# Shaping a nanobody against a FeoA-like domain

An arginine on one of the target's strands offers a binder three things at once: a charged tip, a long stalk to pack against and a backbone open to hydrogen bonding. Around it lie nonpolar strand residues and a leucine-rich helix. The target is a ferrous iron transporter FeoA-like domain-containing protein from Chloroflexota.

Target sequence: MIPVAVMNLSMAASGEKVRMVSIQGGHELRKRLADLGLNIGEEVYVIQVACDGPMLLGVKDSRLAIGRGMAHKIMVEPA

Starting nanobody: QWQLVESGGGLVQAGGSLRLSCTASGFTLSIYPMAWYRQTAGNEREWVAFITKRGSASYAKSVKGRFTISRDNAKNTVYLQMNSLKPEDTAVYYCATYVADPFGIEVPGYWGQGTPVTVSS

This is the structural model for those sequences.
């Protein structure tokens, strides 16, 4: 049985609220994301998903843009 | 040195319009995403609008439909057209360049000095 609730962040749509589940990367990447407020269990609001551009995300009061490759490394679930 | 200079702020009646400009010197805007933020006293800066280097725009819910962000790369300038202004739009408006860190995560990394906007009722 495959859990259908967990997906990579690159699959989320504009206006969705998701929760951080895991990060597919090394310690330095995880530390950087944590410094920006992207901790496991944190809610993330997907503000914009541009067709050929980065994803714009809201995390608490922070707004950041990540490329699609980075979004693929971040696993989320519906919040 | 990198410099962003906002202009076009001022006093306007509710329902009015203003156009803000943000001109860069010392670097080329065309390769960076840009944003407008605003700040009221005692509060953190609030995101208003974002434009990708290719021109795709997004907006905070409170301004969507009233504000338009655009860029003119030939003039090294980003604009914020503000229509149907409300007293709650009163703030200092800041232009920001999003810069990538070593992991390719883009955050506001360079800011202008701000241009004040006051909307009277």
């Amino acid at each position: 049985m495959i859990p259908v609730a967990v997906m990579n962040l690159s699959m989320a749509a504009s206006g969705e609220k998701v929760r951080m589940v895991s990060i597919q990367g090394g310690h330095e990447l995880r530390k950087r994301l944590a410094d920006l407020g992207l901790n496991i269990g944190e809610e993330v609001y997907v503000i914009q998903v541009a067709c050929d551009g980065p994803m714009l995300l809201g995390v608490k009061d922070s707004r950041l843009a990540i490329g699609r490759g980075m979004a693929h490394k971040i696993m989320v679930e519906p919040a | 040195q990198w410099q962003l200079v906002e202009s076009g702020g001022g006093l306007v009646q509710a329902g009015g319009s203003l156009r803000l400009s943000c001109t860069a010197s010392g670097f080329t805007l065309s390769i960076y995403p840009m944003a407008w933020y605003r700040q009221t006293a005692g509060n953190e800066r609030e995101w208003v609008a974002f434009i990708t280097k290719r021109g795709s725009a997004s907006y905070a819910k409170s301004v969507k439909g009233r504000f338009t962000i655009s860029r003119d790369n030939a003039k090294n300038t980003v604009y914020l057209q503000m229509n149907s202004l409300k007293p709650e739009d009163t703030a200092v408006y800041y232009c920001a360049t999003y810069v990538a860190d070593p992991f390719g995560i883009e955050v506001p990394g360079y800011w202008g000095q701000g241009t004040p906007v006051t909307v009277s009722s």

All structures and outcomes here are computed predictions, not measurements. Numbering runs sequentially along each chain and follows no antibody scheme. Each step makes one or more swaps in the template, the best binder so far. Residues belong to the binder unless marked as the target's.

## CDR2 and the CDR3 tip

Step 1 is Phe50Lys, replacing a CDR2 ring that rests on target Leu56. Benchmarked against the template, the variant ranks far lower for predicted binding. It cannot be placed reliably on the target, plausibly because a charge now faces a nonpolar surface.

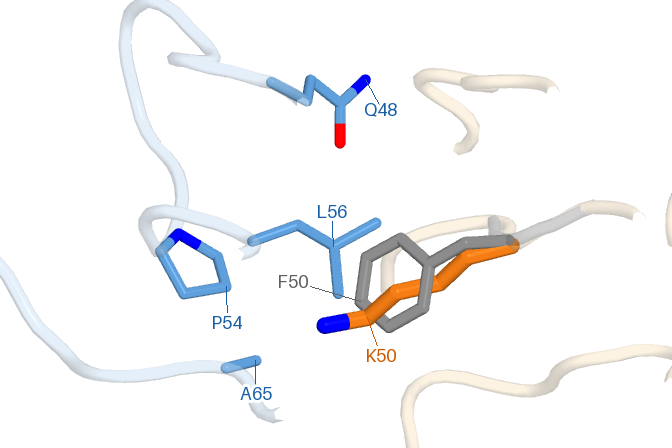
Phe50Lys is overlaid on the template's pose, with the old side chain gray, the new one orange, and target Gln48, Pro54, Leu56 and Ala65 blue. Only one of the repeated predictions is pictured each time, with dashes for its possible hydrogen bonds; the discussion ignores those that don't recur across predictions.

Step 2 pairs Arg54Phe in CDR2 with Phe103Asn in CDR3. Arg54 grazes target Asp52, while Phe103 lies against target Glu28, Leu29 and Arg32. The pair is expected to weaken binding. No dependable complex emerges. Losing the ring's cover over the helix may matter, but the swaps cannot be separated.

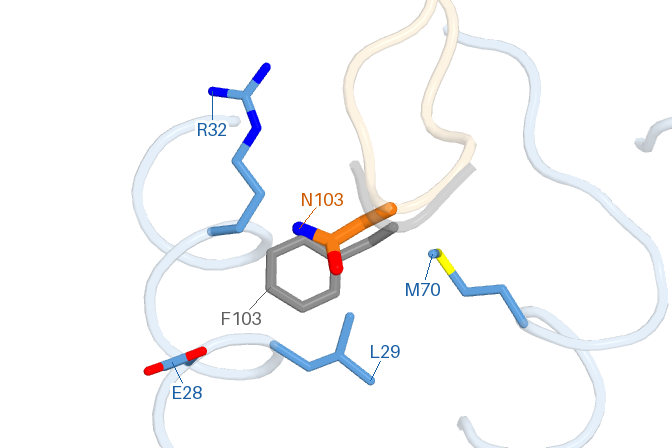
Phe103Asn is shown beside target Glu28, Leu29, Arg32 and Met70.

Step 3 combines Phe103Leu, at that same helix contact, with Ile105Asp, whose isoleucine nestles among target Leu33, Leu36, Leu64 and Ile66. With both swaps, the binder's modelled hold loosens sharply. Its placement becomes uncertain. Burying a carboxylate among hydrocarbons is a likely cost, though Leu103 may contribute.

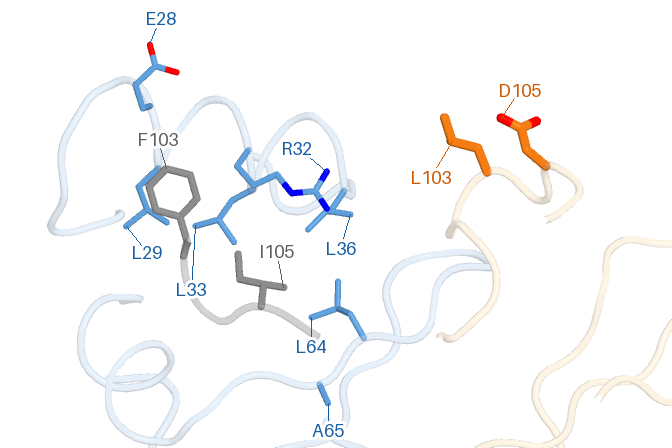
Ile105Asp and Phe103Leu are overlaid on the template's pose near target Leu29, Arg32, Leu33, Leu36 and Leu64.

## Along the target's strands

Step 4 is Pro33Ile, at a CDR1 position with no lasting target contact. The mutant is predicted to bind more avidly and becomes the template. Ile33 brushes target Leu56 and Ala65, so it may extend the nonpolar interface; removing proline could also relax the backbone.

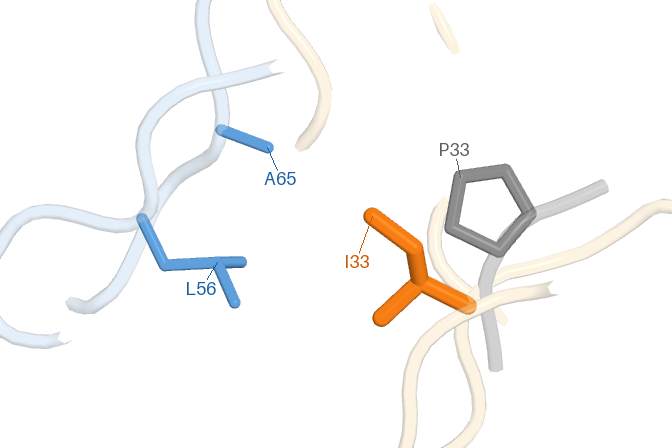
Pro33Ile is shown with target Leu56 and Ala65.

Step 5, Pro108Gln, changes a CDR3 residue that just reaches target Arg63. Predicted binding suffers. Gln108 keeps that light touch, and Val107 even gains packing against target Leu36. The contacts do not explain the loss; perhaps proline helps hold the loop's shape.

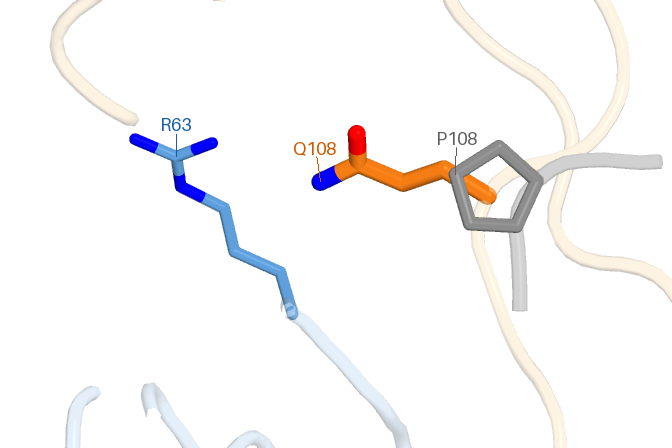
Pro108Gln is shown beside target Arg63.

Step 6 joins Thr52Ser to Phe103Asn. Thr52, in CDR2, skims target Gln48 and Leu56, and Phe103 covers target Glu28, Leu29 and Arg32. Against the template, this variant ranks far lower for computed binding. Of these target partners, Ser52 keeps only Gln48 and Asn103 only Leu29. Phe50 gains packing with target Gln48, and Ile105 with target Leu64 and Met70, but this apparently cannot offset the two smaller side chains.

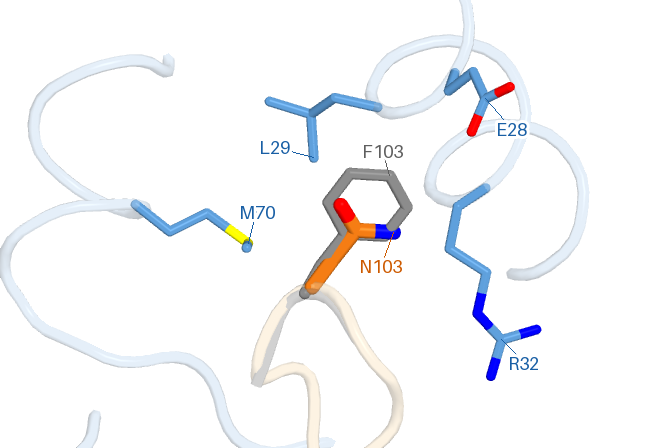
Phe103Asn is shown with target Glu28, Leu29, Arg32 and Met70.

## CDR3 between helix and strand

Step 7 is Ile105Leu, where the isoleucine fits against target Leu33, Leu36 and Ile66. The swap is expected to weaken binding greatly. No reliable binding geometry is found. Leucine is just as large and similarly nonpolar but branches farther from the backbone, which suggests that this pocket selects for shape.

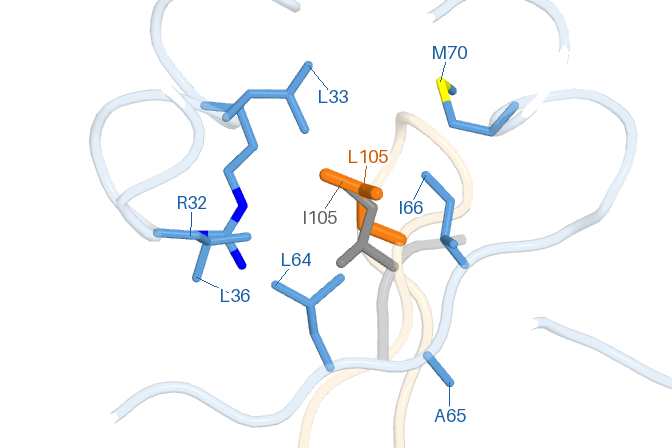
Ile105Leu is shown among target Leu33, Leu36, Leu64 and Ile66.

Step 8, Gly104Ala, adds a methyl group where glycine lightly meets target Ala65. The modelled hold is essentially unchanged, and the template keeps glycine. Ala104 grazes target Ala65 and Gly67, and Phe50 gains contact with target Arg63. There seems to be room for a methyl but little reward.

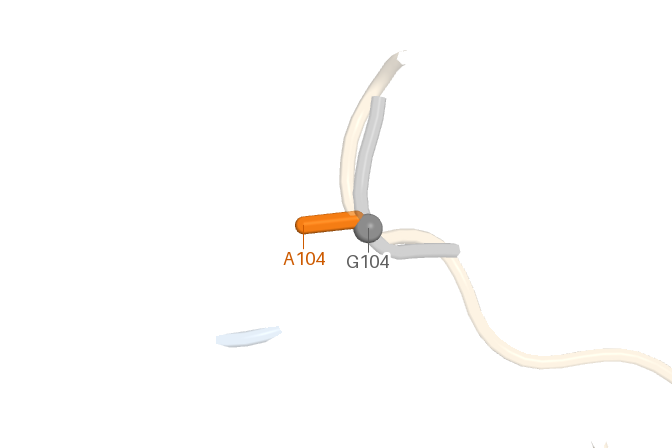
Gly104Ala is shown with no target residue close enough to draw.

Step 9 is Tyr98Asp. This CDR3 tyrosine hydrogen-bonds to the backbone of target Arg63 and leans on target Arg63 and Leu64. The mutant is predicted to bind far less avidly. Its position on the target is unresolved. Aspartate is probably too short to make the same bond, and it has no ring for packing.

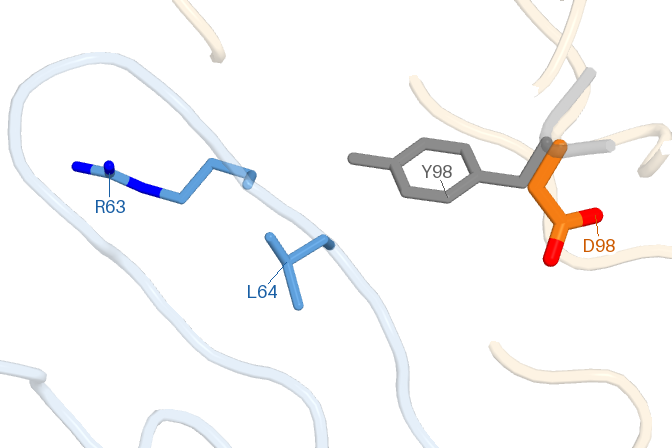
Tyr98Asp is overlaid on the template's pose beside target Arg63 and Leu64.

## The CDR2 edge and its CDR3 partners

Step 10, Thr52Gln, lengthens the residue that skims target Gln48 and Leu56. Predicted binding improves, and the swap enters the template. Gln52 hydrogen-bonds to target Gln48 and settles against target Leu56. Its extra reach likely turns marginal contacts into useful ones.

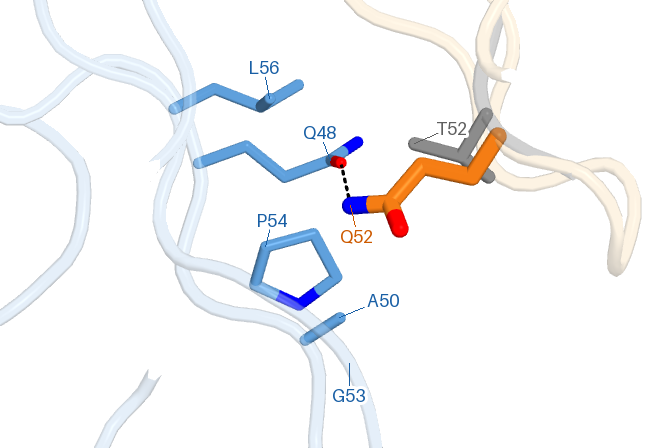
Thr52Gln is shown with target Gln48, Pro54 and Leu56.

Step 11 changes that glutamine, with its two target partners, through Gln52Tyr and adds Glu106Val in CDR3. Glu106 makes a backbone-to-backbone hydrogen bond with target Ala65. Compared with the template, the variant ranks far lower for predicted binding. No trustworthy complex results. Tyrosine may crowd the site, or valine may disturb the backbone pairing.

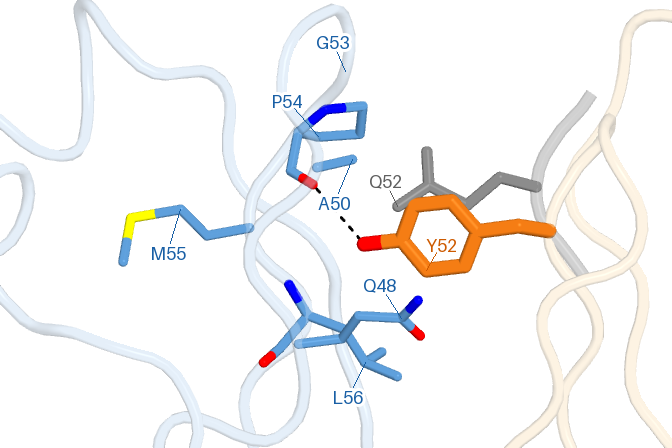
Gln52Tyr is shown near target Gln48, Pro54, Met55 and Leu56.

Step 12 is Arg54Lys, at the glancing contact with target Asp52. It is expected to leave binding about as is, so arginine stays. Lys54 has no persistent partner, suggesting that the original touch contributes little.

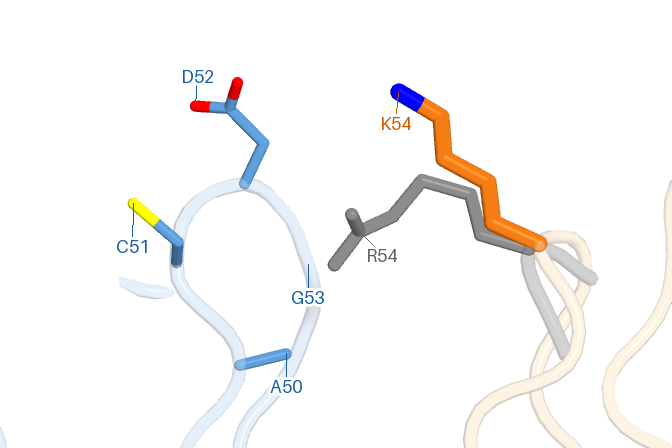
Arg54Lys is shown beside target Ala50, Cys51, Asp52 and Gly53.

Step 13 couples Arg54Tyr, again beside target Asp52, with Ile105Glu, where isoleucine meets target Leu33, Leu36 and Ile66. With these swaps, the computed hold loosens greatly. The binder has no convincing placement. A charge in the nonpolar pocket is the likelier cause, although neither swap is tested alone.

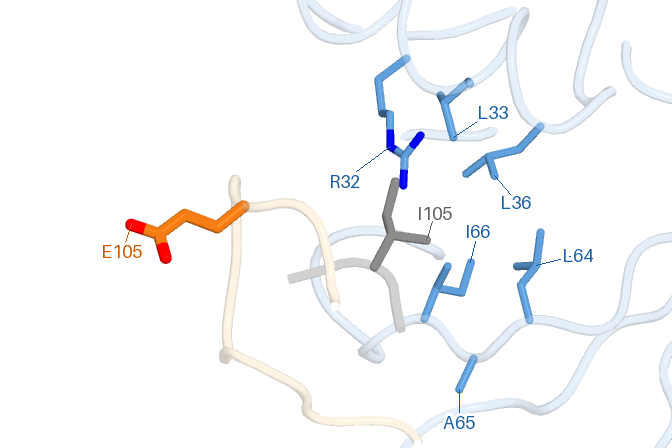
Ile105Glu is overlaid on the template's pose among target Leu33, Leu36, Leu64 and Ile66.

## Around the rim

Step 14 brings Leu29Ile in CDR1 and Val107Thr in CDR3. The binder's Leu29 has no stable target contact, while Val107 lightly touches target Arg32, Leu36 and Leu64. The mutant is predicted to bind more avidly, and both swaps carry forward. Ile29 still has no steady partner and Thr107 keeps the same light touches, so the contacts leave the gain unexplained.

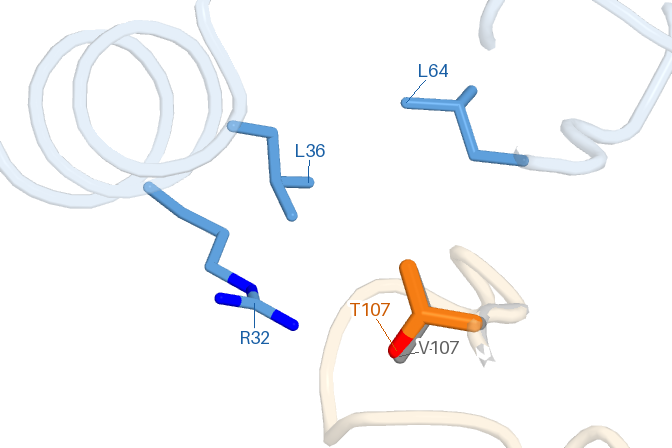
Val107Thr is shown with target Arg32, Leu36 and Leu64.

Step 15, Pro108Tyr, puts an aromatic side chain where proline brushes target Arg63. Modelled binding suffers badly. Tyr108 finds no lasting contact, although Gln52 gains a hydrogen bond to the backbone of target Pro54. As with glutamine here, the cost may lie in losing proline's restraint on the loop.

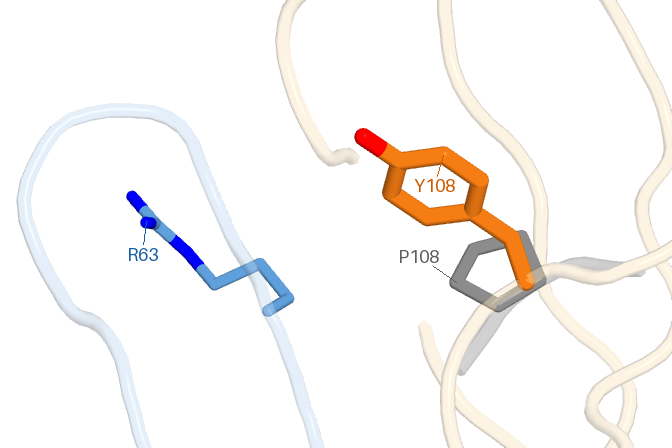
Pro108Tyr is shown beside target Arg63.

Step 16 is Arg54His; in the current template, Arg54 forms a salt bridge with target Asp52. The variant ranks about equally for predicted binding and is not adopted. His54 makes no steady contact. The bridge seems dispensable, perhaps because water competes well for both charges.

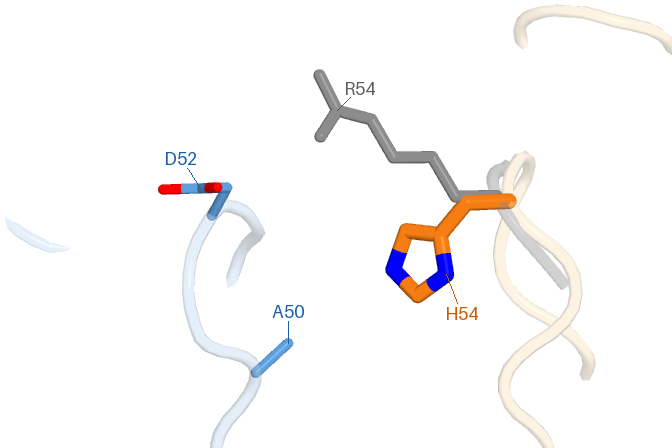
Arg54His is shown with target Ala50 and Asp52.

Step 17 combines Ile31Ser in CDR1 with Lys53Arg in CDR2, where neither original residue consistently meets the target. The pair is expected to improve binding and joins the template. Ser31 remains without a partner, Arg53 just reaches target Pro54, and Gln52 gains a hydrogen bond to that proline's backbone. CDR2 may sit better, but neither swap can take the credit alone.

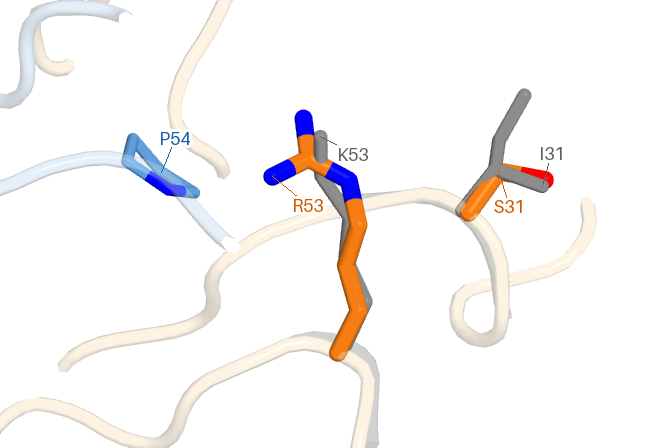
Lys53Arg and Ile31Ser are shown with target Pro54.

## The flanks of CDR2

Step 18 is Ala57Val, at a residue whose backbone hydrogen-bonds to target Gln48. The predicted hold is about the same, and alanine stays. Val57 keeps the bond, as is reasonable for a main-chain interaction. Meanwhile, Gln52 trades its bond to target Pro54 for packing against target Leu56.

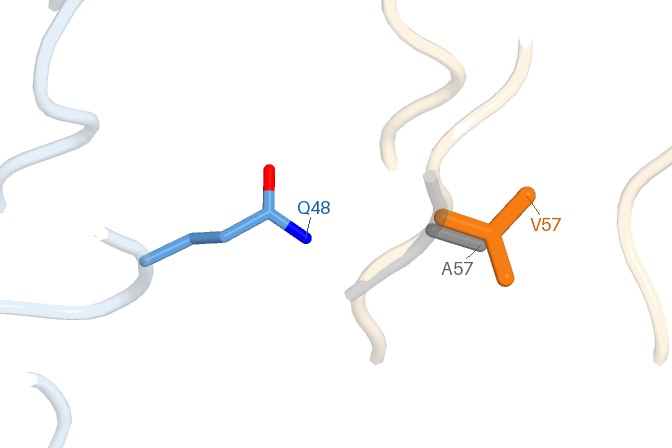
Ala57Val is shown beside target Gln48.

Step 19 applies Phe50Lys to a template whose ring now contacts target Ile47, Leu56 and Arg63. The mutant is predicted to bind far less avidly. No credible arrangement emerges. Lysine probably sacrifices nonpolar packing while bringing a positive charge near the target's arginine.

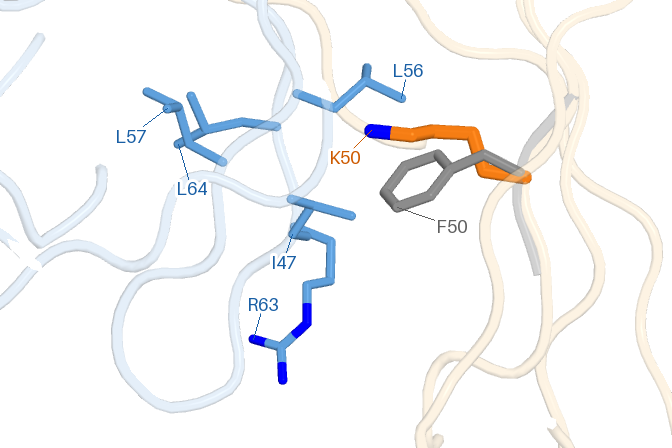
Phe50Lys is overlaid on the template's pose near target Ile47, Leu56 and Arg63.

## The whole interface

The best design is the template from step 17, which ranks far above the start for predicted binding and has a confidently modelled interface. It carries Leu29Ile, Ile31Ser, Pro33Ile, Thr52Gln, Lys53Arg and Val107Thr.

Final nanobody: QWQLVESGGGLVQAGGSLRLSCTASGFTISSYIMAWYRQTAGNEREWVAFIQRRGSASYAKSVKGRFTISRDNAKNTVYLQMNSLKPEDTAVYYCATYVADPFGIETPGYWGQGTPVTVSS

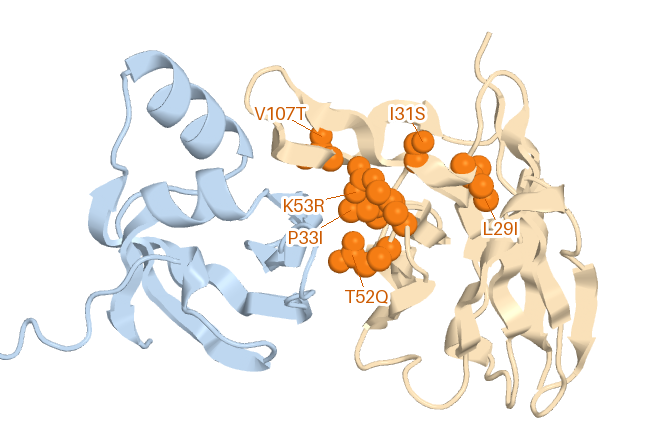
The final complex shows the target in pale blue and the binder in pale orange, with side chains that differ from the start as orange spheres.

The predictions favor a closely fitted, largely nonpolar core: Phe50 against target Ile47, Leu56 and Arg63, Tyr98 bonding to the backbone of target Arg63, and Ile105 among target Leu33, Leu36 and Ile66. A ring at 103 over the target's helix also appears useful, although it is only ever changed alongside another residue.

Around this core, they favor isoleucine at 33, proline at 108 and glutamine at 52, whose amide can reach target Gln48. The models also retain Asp101's salt bridge to target Arg32 and Glu106's backbone pairing with target Ala65, though neither is tested in isolation. There is some freedom for lysine or histidine at 54, valine at 57 and alanine at 104.

The predictions argue against putting charges at 50, 98 or 105, against replacing Pro108, and against assuming that leucine can stand in for isoleucine in a fitted pocket.